Designing a nanobody against a Microbulbifer OmpW family protein

The target is an OmpW family protein from Microbulbifer: MKTLSSAIALCAALCSASTFAAEAGSHLIKMGAGTVSYNSESTELSDNMGMGTALTPAGITAIADDHSVTLFSYDYFITDNWSVQFAAGTPPTVKQVATGTAAALGEVGESKALTPAVIGLYHFDLGSKLSAYVGAGVNYAKFMDVEIYESYEHAFGGESEGTVEDSVGGVVKIGANYALNESWSVDLAYSRYWVTSDIEVTTDTPQIGDVTRSISIDVDPDIYSLTVGYQF

The starting nanobody, numbered sequentially along its chain: QVQLVESGGGLVQVGGSLRLSCVVSGSVSSIFVNGWYRQAPGKRREMVADISFNGNKYYAGSVKGRFTISRDNAKKTSYLQMNNVKPEDTGVYYCRLLGQYEYWGQGTQVTVSS

Structure prediction before any mutation:
């Protein structure tokens, strides 16, 4: 009881020291840039024609290429230590690169990806002007402006159109925030998204008609960001 | 161990015809595109024709209607039939295979004379 009382007192002191960075009811917006590094793993490309590998050879996989992104977020502080963050970026163009048995095709398509997220964050007040945070949430990925490249079309023998299904997945985020003054801050963060791209490509194939091929790519980006924040 | 050998190049008069052949030796597991490319002196190598593994054919705009790509899978050979040739068709013609790897031949010279 006495040693537990000392531990409780130490926790209380650390908790009370954590209150001076943000207040319940406050708002924080951030804007900046980040890098996106994909951890791609895919299924093999397959078709719906029931002809085995006659129209779609075995071993065709794909990855997504890394890129940069413009980011913004909004936090509402429910308590002095808990916030809810809405995070999004400008929709980057994400290129798909063939791998496996079709690796020499190179870039085979692209889409724009918009991946808004809602994240619950817990903030640790580290003293002075510095805080750190950790959290988890969900993302919703919408893919648009899907384009299939000539490399794919020349390989599979017809004009091709693609679609990508929406994705819902998890997000984890950690970061640090440095207050420049009462309103402005600089933020450095890492996040991991879980995103699956379920892609269908339909090729208008002479003498056969439409051949639809499917591939599922877990793209699972790591995002490293640097942002400037404004609190109000 | 995969080799691509072009043949059939040479001198041809404007408006004439040539047939180029590309024989594949060795074992290639998956081929998605058989192609012919050309390179004129001082210029970039450019696509002339592609044939997909399902037999569909694609041509550069400058050769469309004059050149025909084909292949004989039993002989492991692709062909480029060049008709009504023009001076701008002069160059080294390369065959290409795309699959897991990109394979190129050594090239065959085509010279169009007036």
């Amino acid at each position: 009881m006495k040693t537990l009382s000392s531990a409780i007192a130490l926790c209380a002191a650390l908790c009370s020291a954590s209150t001076f960075a943000a207040e319940a009811g406050s708002h924080l917006i951030k804007m900046g840039a980040g890098t996106v590094s994909y951890n791609s793993e895919s299924t093999e490309l397959s078709d719906n024609m029931g002809m085995g590998t006659a129209l779609t050879p075995a071993g065709i996989t794909a990855i997504a290429d890394d890129h940069s992104v413009t980011l913004f977020s909004y936090d509402y502080f429910i308590t002095d230590n808990w916030s809810v963050q809405f995070a999004a970026g400008t929709p980057p163009t994400v290129k798909q690169v063939a791998t496996g048995t079709a690796a020499a095709l190179g870039e085979v398509g692209e889409s724009k990806a918009l991946t808004p997220a809602v994240i619950g964050l817990y903030h640790f007040d580290l003293g002075s002007k510095l805080s750190a945070y950790v959290g988890a949430g969900v993302n919703y990925a919408k893919f648009m402006d899907v384009e299939i490249y000539e490399s794919y079309e020349h390989a599979f023998g017809g004009e091709s159109e693609g679609t990508v299904e929406d994705s819902v997945g998890g997000v984890v985020k950690i970061g640090a925030n440095y207050a420049l003054n009462e309103s402005w801050s600089v933020d450095l963060a890492y996040s991991r998204y879980w995103v699956t791209s379920d892609i269908e490509v339909t090729t208008d194939t002479p003498q056969i008609g439409d051949v639809t091929r499917s591939i599922s790519i877990d793209v699972d980006p790591d995002i490293y960001s640097l942002t400037v924040g404004y609190q109000f | 161990q995969v080799q691509l050998v072009e043949s059939g190049g040479g001198l041809v008069q404007v408006g004439g015809s040539l047939r180029l052949s590309c024989v594949v030796s060795g074992s290639v597991s998956s081929i998605f595109v058989n192609g012919w490319y050309r390179q004129a002196p001082g210029k970039r190598r450019e696509m002339v024709a592609d044939i997909s593994f399902n037999g569909n054919k694609y041509y550069a705009g400058s050769v469309k209607g004059r050149f025909t790509i084909s292949r004989d899978n039993a002989k492991k050979t692709s062909y480029l039939q060049m008709n009504n040739v023009k001076p701008e068709d002069t160059g080294v013609y390369y065959c290409r295979l795309l699959g897991q790897y990109e394979y190129w031949g050594q090239g065959t010279q085509v010279t169009v004379s007036s």

All structures and binding outcomes here are computed predictions, not measurements.

What happens when the starting nanobody takes Val33Tyr in CDR1 with Phe53Tyr and Tyr58Ser in CDR2?

Result: The mutant is a far poorer predicted binder. It docks differently, with position 33 moving from target Ala155 to Pro57. Position 53 leaves target Leu55, Pro57 and Phe156, and Ser58 keeps none of the tyrosine's hydrogen bonds or packing. No single replacement can be blamed, and the starting sequence remains the working design.

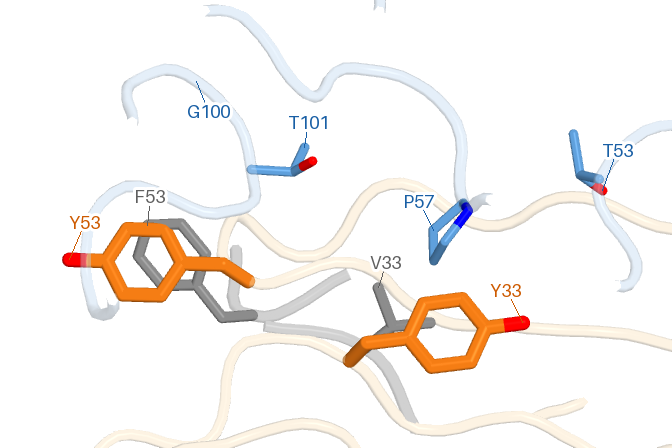
Phe53Tyr and Val33Tyr near target Pro57, Gly100 and Thr101, with the old binder overlaid on the new pose (old side chains gray, new orange, target blue). Each close-up shows one of several predicted models, with close polar atoms joined by dashes; a bond that most other predictions lack is treated as absent in the text.

How does Asn56Tyr in CDR2 affect the nanobody?

Result: It is predicted to improve binding and joins the working design. Tyr56 gives up the asparagine's hydrogen bond to the target Gly157 backbone but still lies against Gly157 and Pro206. A broad ring may cover this glycine and proline surface better, although binder Tyr58 loses its own contact with Gly157.

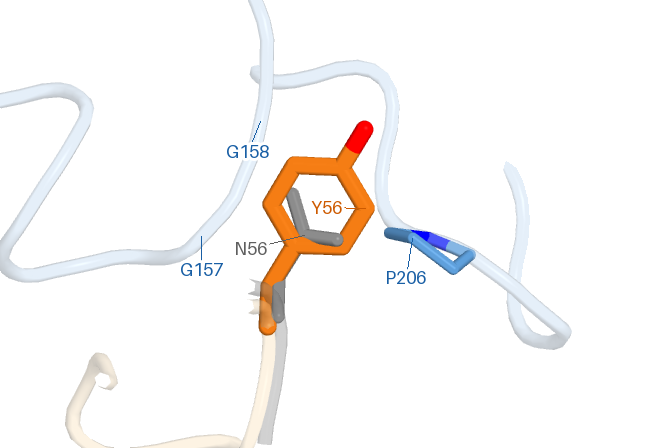
Asn56Tyr beside target Gly157, Gly158 and Pro206.

What follows from combining Asp50Asn and Ser52Asp in CDR2 with Leu98Tyr in CDR3?

Result: The mutant underperforms severely in silico. In the working design, Asp50 hydrogen-bonds to target His154, Ser52 meets Ala155, and Leu98 rests on Ala104 and Leu105. The mutant cannot be placed reliably, so which change matters most is unknown.

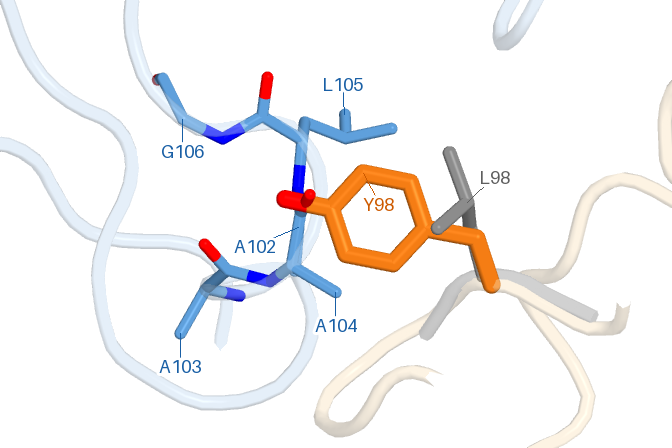
Leu98Tyr near target Ala104 and Leu105, with the mutant overlaid on the earlier pose.

How does the nanobody fare with Ser52Leu, Asn54Phe and Leu98Trp together?

Result: It is a poorer predicted binder. Leu52 and Trp98 keep their predecessors' partners, while Phe54 trades a hydrogen bond to the target Phe156 backbone for packing against Phe156, Thr205 and Ile208. Binder Val33 loses target Ala155, and binder Tyr56 loses Gly157. The added bulk may unsettle neighbouring residues.

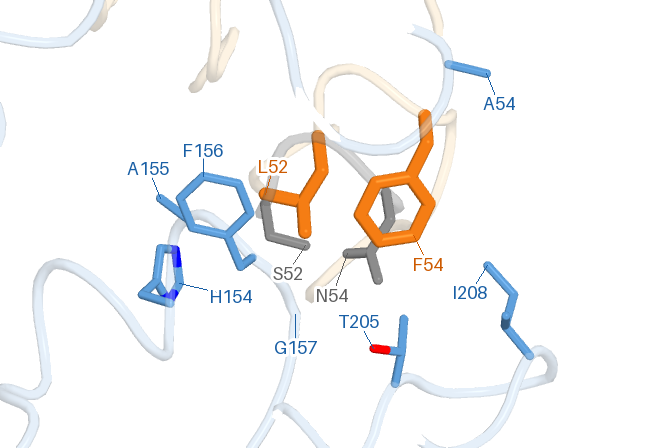
Asn54Phe and Ser52Leu near target Ala155, Phe156, Thr205 and Ile208.

What does Val33Lys do on its own?

Result: It is predicted to impair binding severely. Valine sits against target Ala155, whereas the lysine mutant has no dependable docking arrangement. A long, charged side chain probably suits this small nonpolar contact badly.

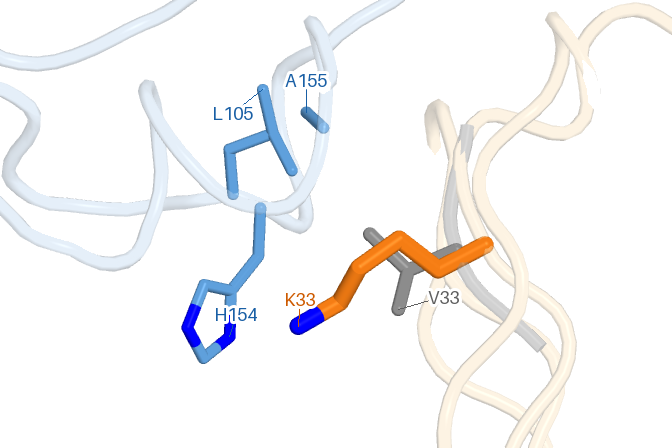
Val33Lys near target Leu105, His154 and Ala155.

What is the effect of Phe53Tyr, Tyr58His and Gly99Asp together?

Result: This mutant is a much poorer predicted binder. Tyr53 retains only target Pro57, His58 lacks the tyrosine's hydrogen bonds, and Asp99 in CDR3 loses the glycine's backbone bonds to target Ala103 and Ala104. The nanobody shifts, and its Phe32 leaves target Pro57, Ile60 and Ala102. The replacements' separate effects cannot be untangled.

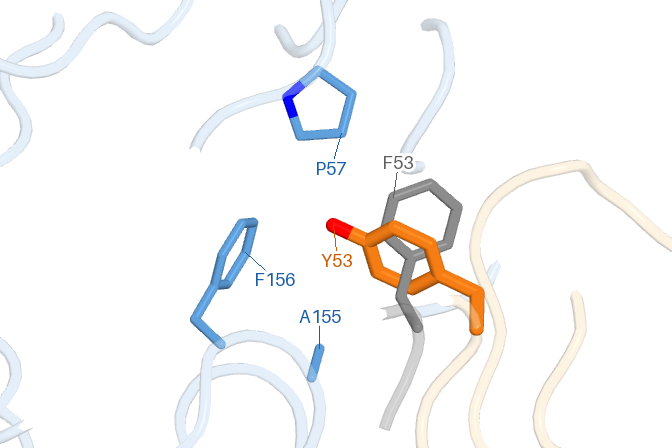
Phe53Tyr near target Pro57, Ala155 and Phe156, with the old binder overlaid on the new pose.

What comes of Ser52Thr?

Result: The mutant underperforms by a wide margin in silico. Threonine still touches target Ala155, but binder Asn54 loses its hydrogen bond to Phe156, and binder Tyr58 loses those to Glu153 and Gly158. New bonds to target His154 and Pro206 apparently do not compensate. The extra methyl group may disturb how CDR2 sits.

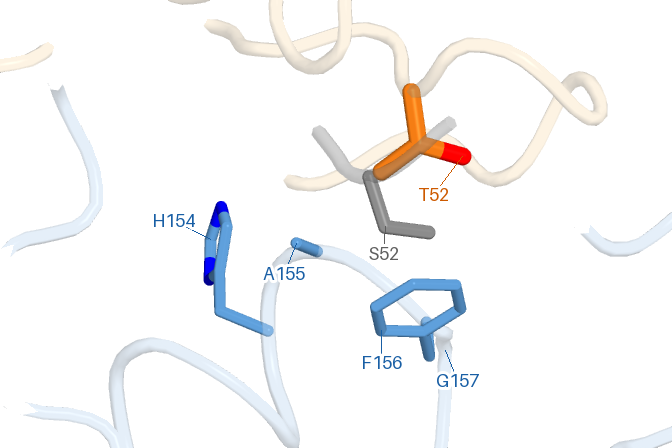
Ser52Thr beside target His154, Ala155, Phe156 and Gly157.

How does Gly99Arg alone compare with the working design?

Result: It is a far poorer predicted binder. Arg99 keeps the backbone hydrogen bond to target Ala104 but loses the one to Ala103. Since Asp99 also lacked this pairing, glycine's flexibility and small size probably let the two backbones approach closely.

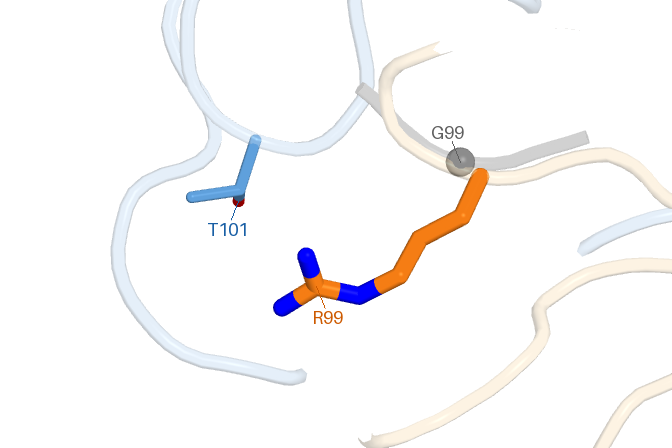
Gly99Arg near target Thr101.

What happens with Phe53Tyr by itself?

Result: The replacement is predicted to impair binding. Tyr53 still lies against target Leu55 and Pro57, adds packing with Ala155 and Phe156, and hydrogen-bonds to the Leu55 backbone. However, the phenylalanine's backbone bond to target Ala155 disappears. Accommodating the hydroxyl may cost more than its new bond returns.

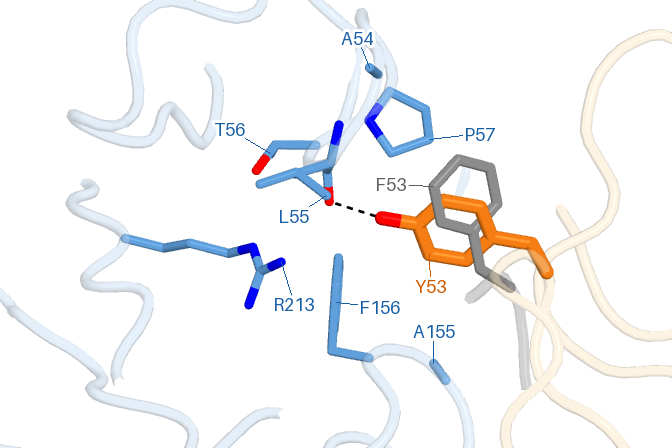
Phe53Tyr among target Leu55, Pro57, Ala155 and Phe156.

Where does Ser52Gln leave the nanobody?

Result: It becomes a much poorer predicted binder. The serine's contact with target Ala155 gives way to a complex too uncertain to interpret. Serine seems to fit best here, though size alone is no full explanation, since the mutant containing Leu52 suffered less than the one with Thr52.

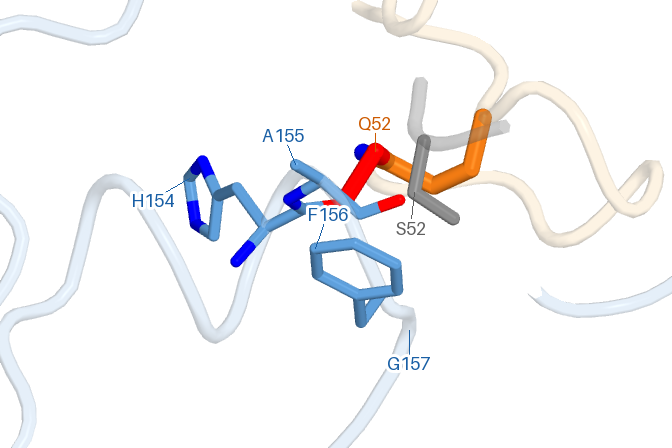
Ser52Gln near target His154, Ala155, Phe156 and Gly157.

What does Leu98Glu do?

Result: This mutant underperforms heavily in silico. Leucine covers target Ala104 and Leu105, while glutamate reaches only Leu105. These nonpolar side chains cannot satisfy a carboxylate, which probably makes the charge costly.

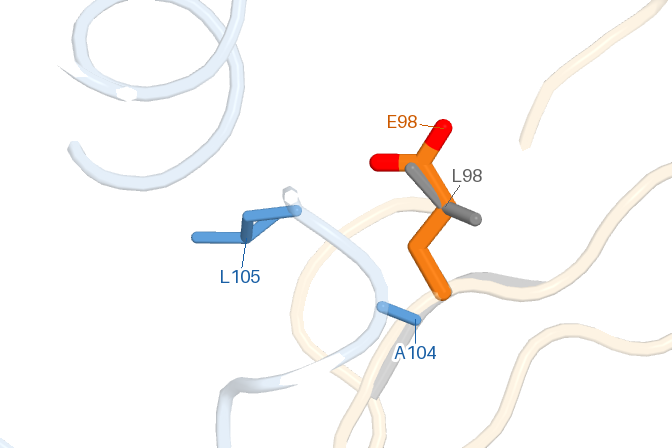
Leu98Glu beside target Ala104 and Leu105.

How does Val33Leu turn out?

Result: It gives a poorer predicted binder. Leu33 keeps target Ala155 and also reaches His154, but the hydrogen bonds from binder Asp50 to His154 and binder Asn54 to Phe156 are lost. Together with the lysine and tyrosine mutants, this suggests little room for anything larger than valine.

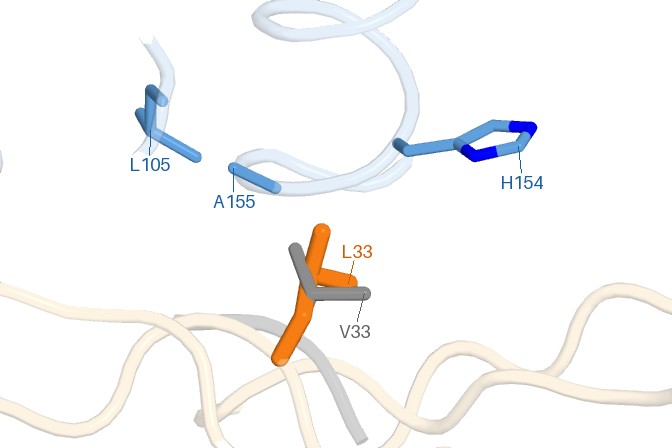
Val33Leu near target Leu105, His154 and Ala155.

What is the outcome of Phe32Tyr in CDR1?

Result: The mutant outperforms the working design in silico and takes its place. The ring stays against target Pro57, Ile60 and Ala102, while gaining contact with Ala155 and a hydrogen bond to Thr101. Binder Asn54 also gains a bond to the target Gly157 backbone. The hydroxyl probably helps because it finds a partner without sacrificing the ring's packing.

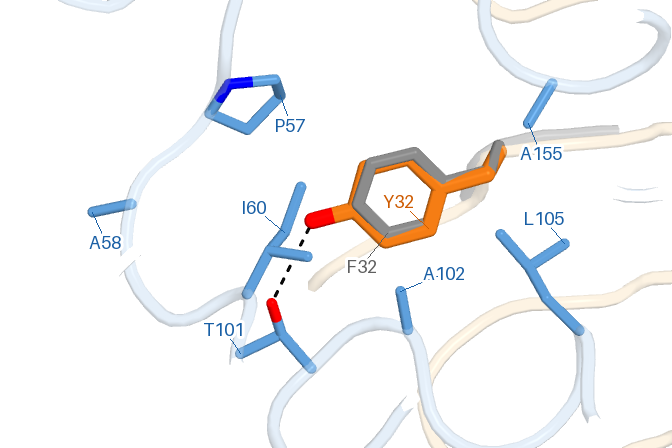
Phe32Tyr among target Pro57, Ile60, Thr101, Ala102 and Ala155.

What about Gln100Glu in CDR3?

Result: Predicted binding is essentially unchanged, and the replacement is not kept. Both residues touch target Thr101 and form backbone hydrogen bonds with Thr101 and Ala104. Those bonds do not use the side chain, which may explain the tolerance for charge.

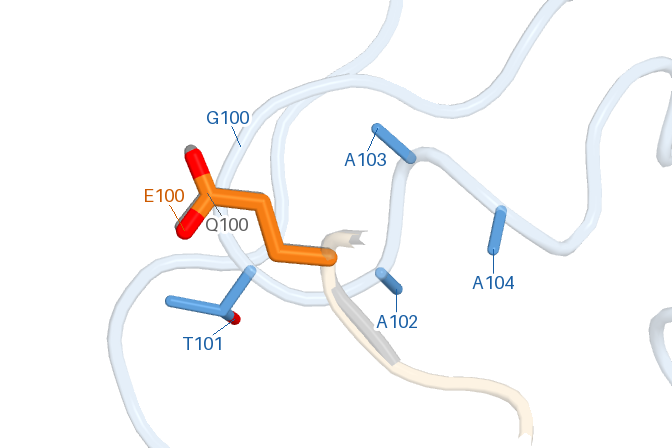
Gln100Glu beside target Thr101 and Ala104.

How does Tyr58Ser fare alone?

Result: It is predicted to impair binding greatly. Tyrosine lies against target Glu153 and His154 and hydrogen-bonds to the backbones of Glu153 and Gly158, whereas serine only grazes His154. Binder Phe53 and Asn54 also lose bonds to the target backbone. Serine keeps a hydroxyl but evidently lacks the necessary reach and surface.

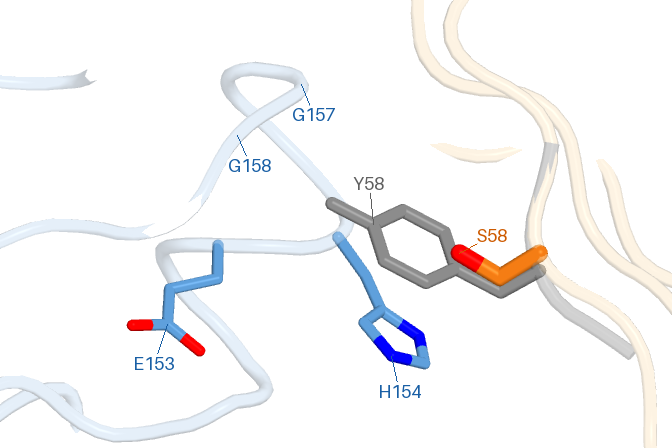
Tyr58Ser near target Glu153, His154, Gly157 and Gly158.

What happens when Ser30Gln and Asn34Thr in CDR1 accompany Gln100Glu?

Result: The mutant is a better predicted binder, and all three replacements enter the working design. Ser30 only brushed target Thr101, while Gln30 rests against Pro57. Position 34 has no consistent target contact before or after, and Glu100 keeps the glutamine's contacts. Because Gln100Glu alone was neutral, the gain probably involves the CDR1 changes, but neither is isolated.

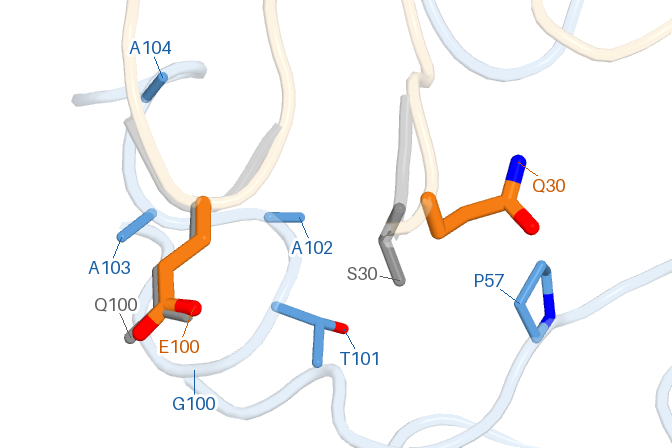
Gln100Glu and Ser30Gln near target Pro57, Thr101 and Ala104.

The best design overall carries Ser30Gln, Phe32Tyr, Asn34Thr, Asn56Tyr and Gln100Glu. It is a far better predicted binder than the starting nanobody, with a confidently modelled interface.

Its sequence is: QVQLVESGGGLVQVGGSLRLSCVVSGSVSQIYVTGWYRQAPGKRREMVADISFNGYKYYAGSVKGRFTISRDNAKKTSYLQMNNVKPEDTGVYYCRLLGEYEYWGQGTQVTVSS

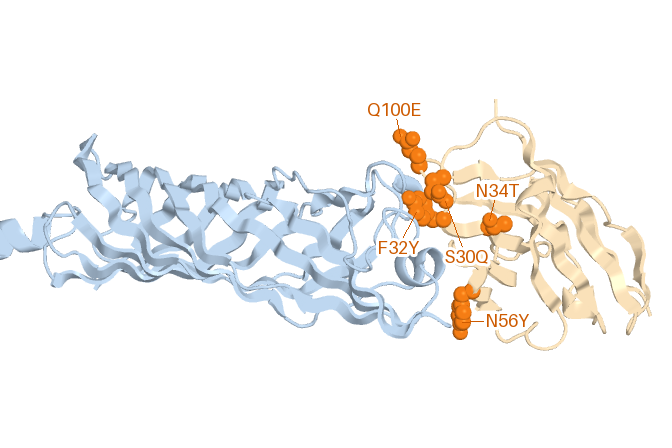
The final complex, with the target pale blue, the binder pale orange and side chains that differ from the start as orange spheres.

Against this target, the predictions favor aromatic rings at specific binder positions: Tyr32 over target Pro57, Ile60 and Ala102 with a hydrogen bond to Thr101, Phe53 against Leu55 and Pro57, Tyr56 over Gly157 and Pro206, and Tyr58 along Glu153 and His154. They favor compact binder residues, Val33 and Ser52, beside target Ala155. Binder Asp50 and Asn54 supply hydrogen bonds to target His154 and the Phe156 to Gly157 backbone, though neither was replaced alone.

In CDR3, the predictions favor nonpolar Leu98 against target Ala104 and Leu105, and Gly99 for backbone pairing, with either glutamine or glutamate at 100. They argue against charge at binder positions 33, 98 and 99, enlargement at 33 or 52, a hydroxyl on the ring at 53, and shrinking Tyr58. Extra contacts are not enough by themselves, as several mutants that gain them lose existing backbone hydrogen bonds and underperform in silico.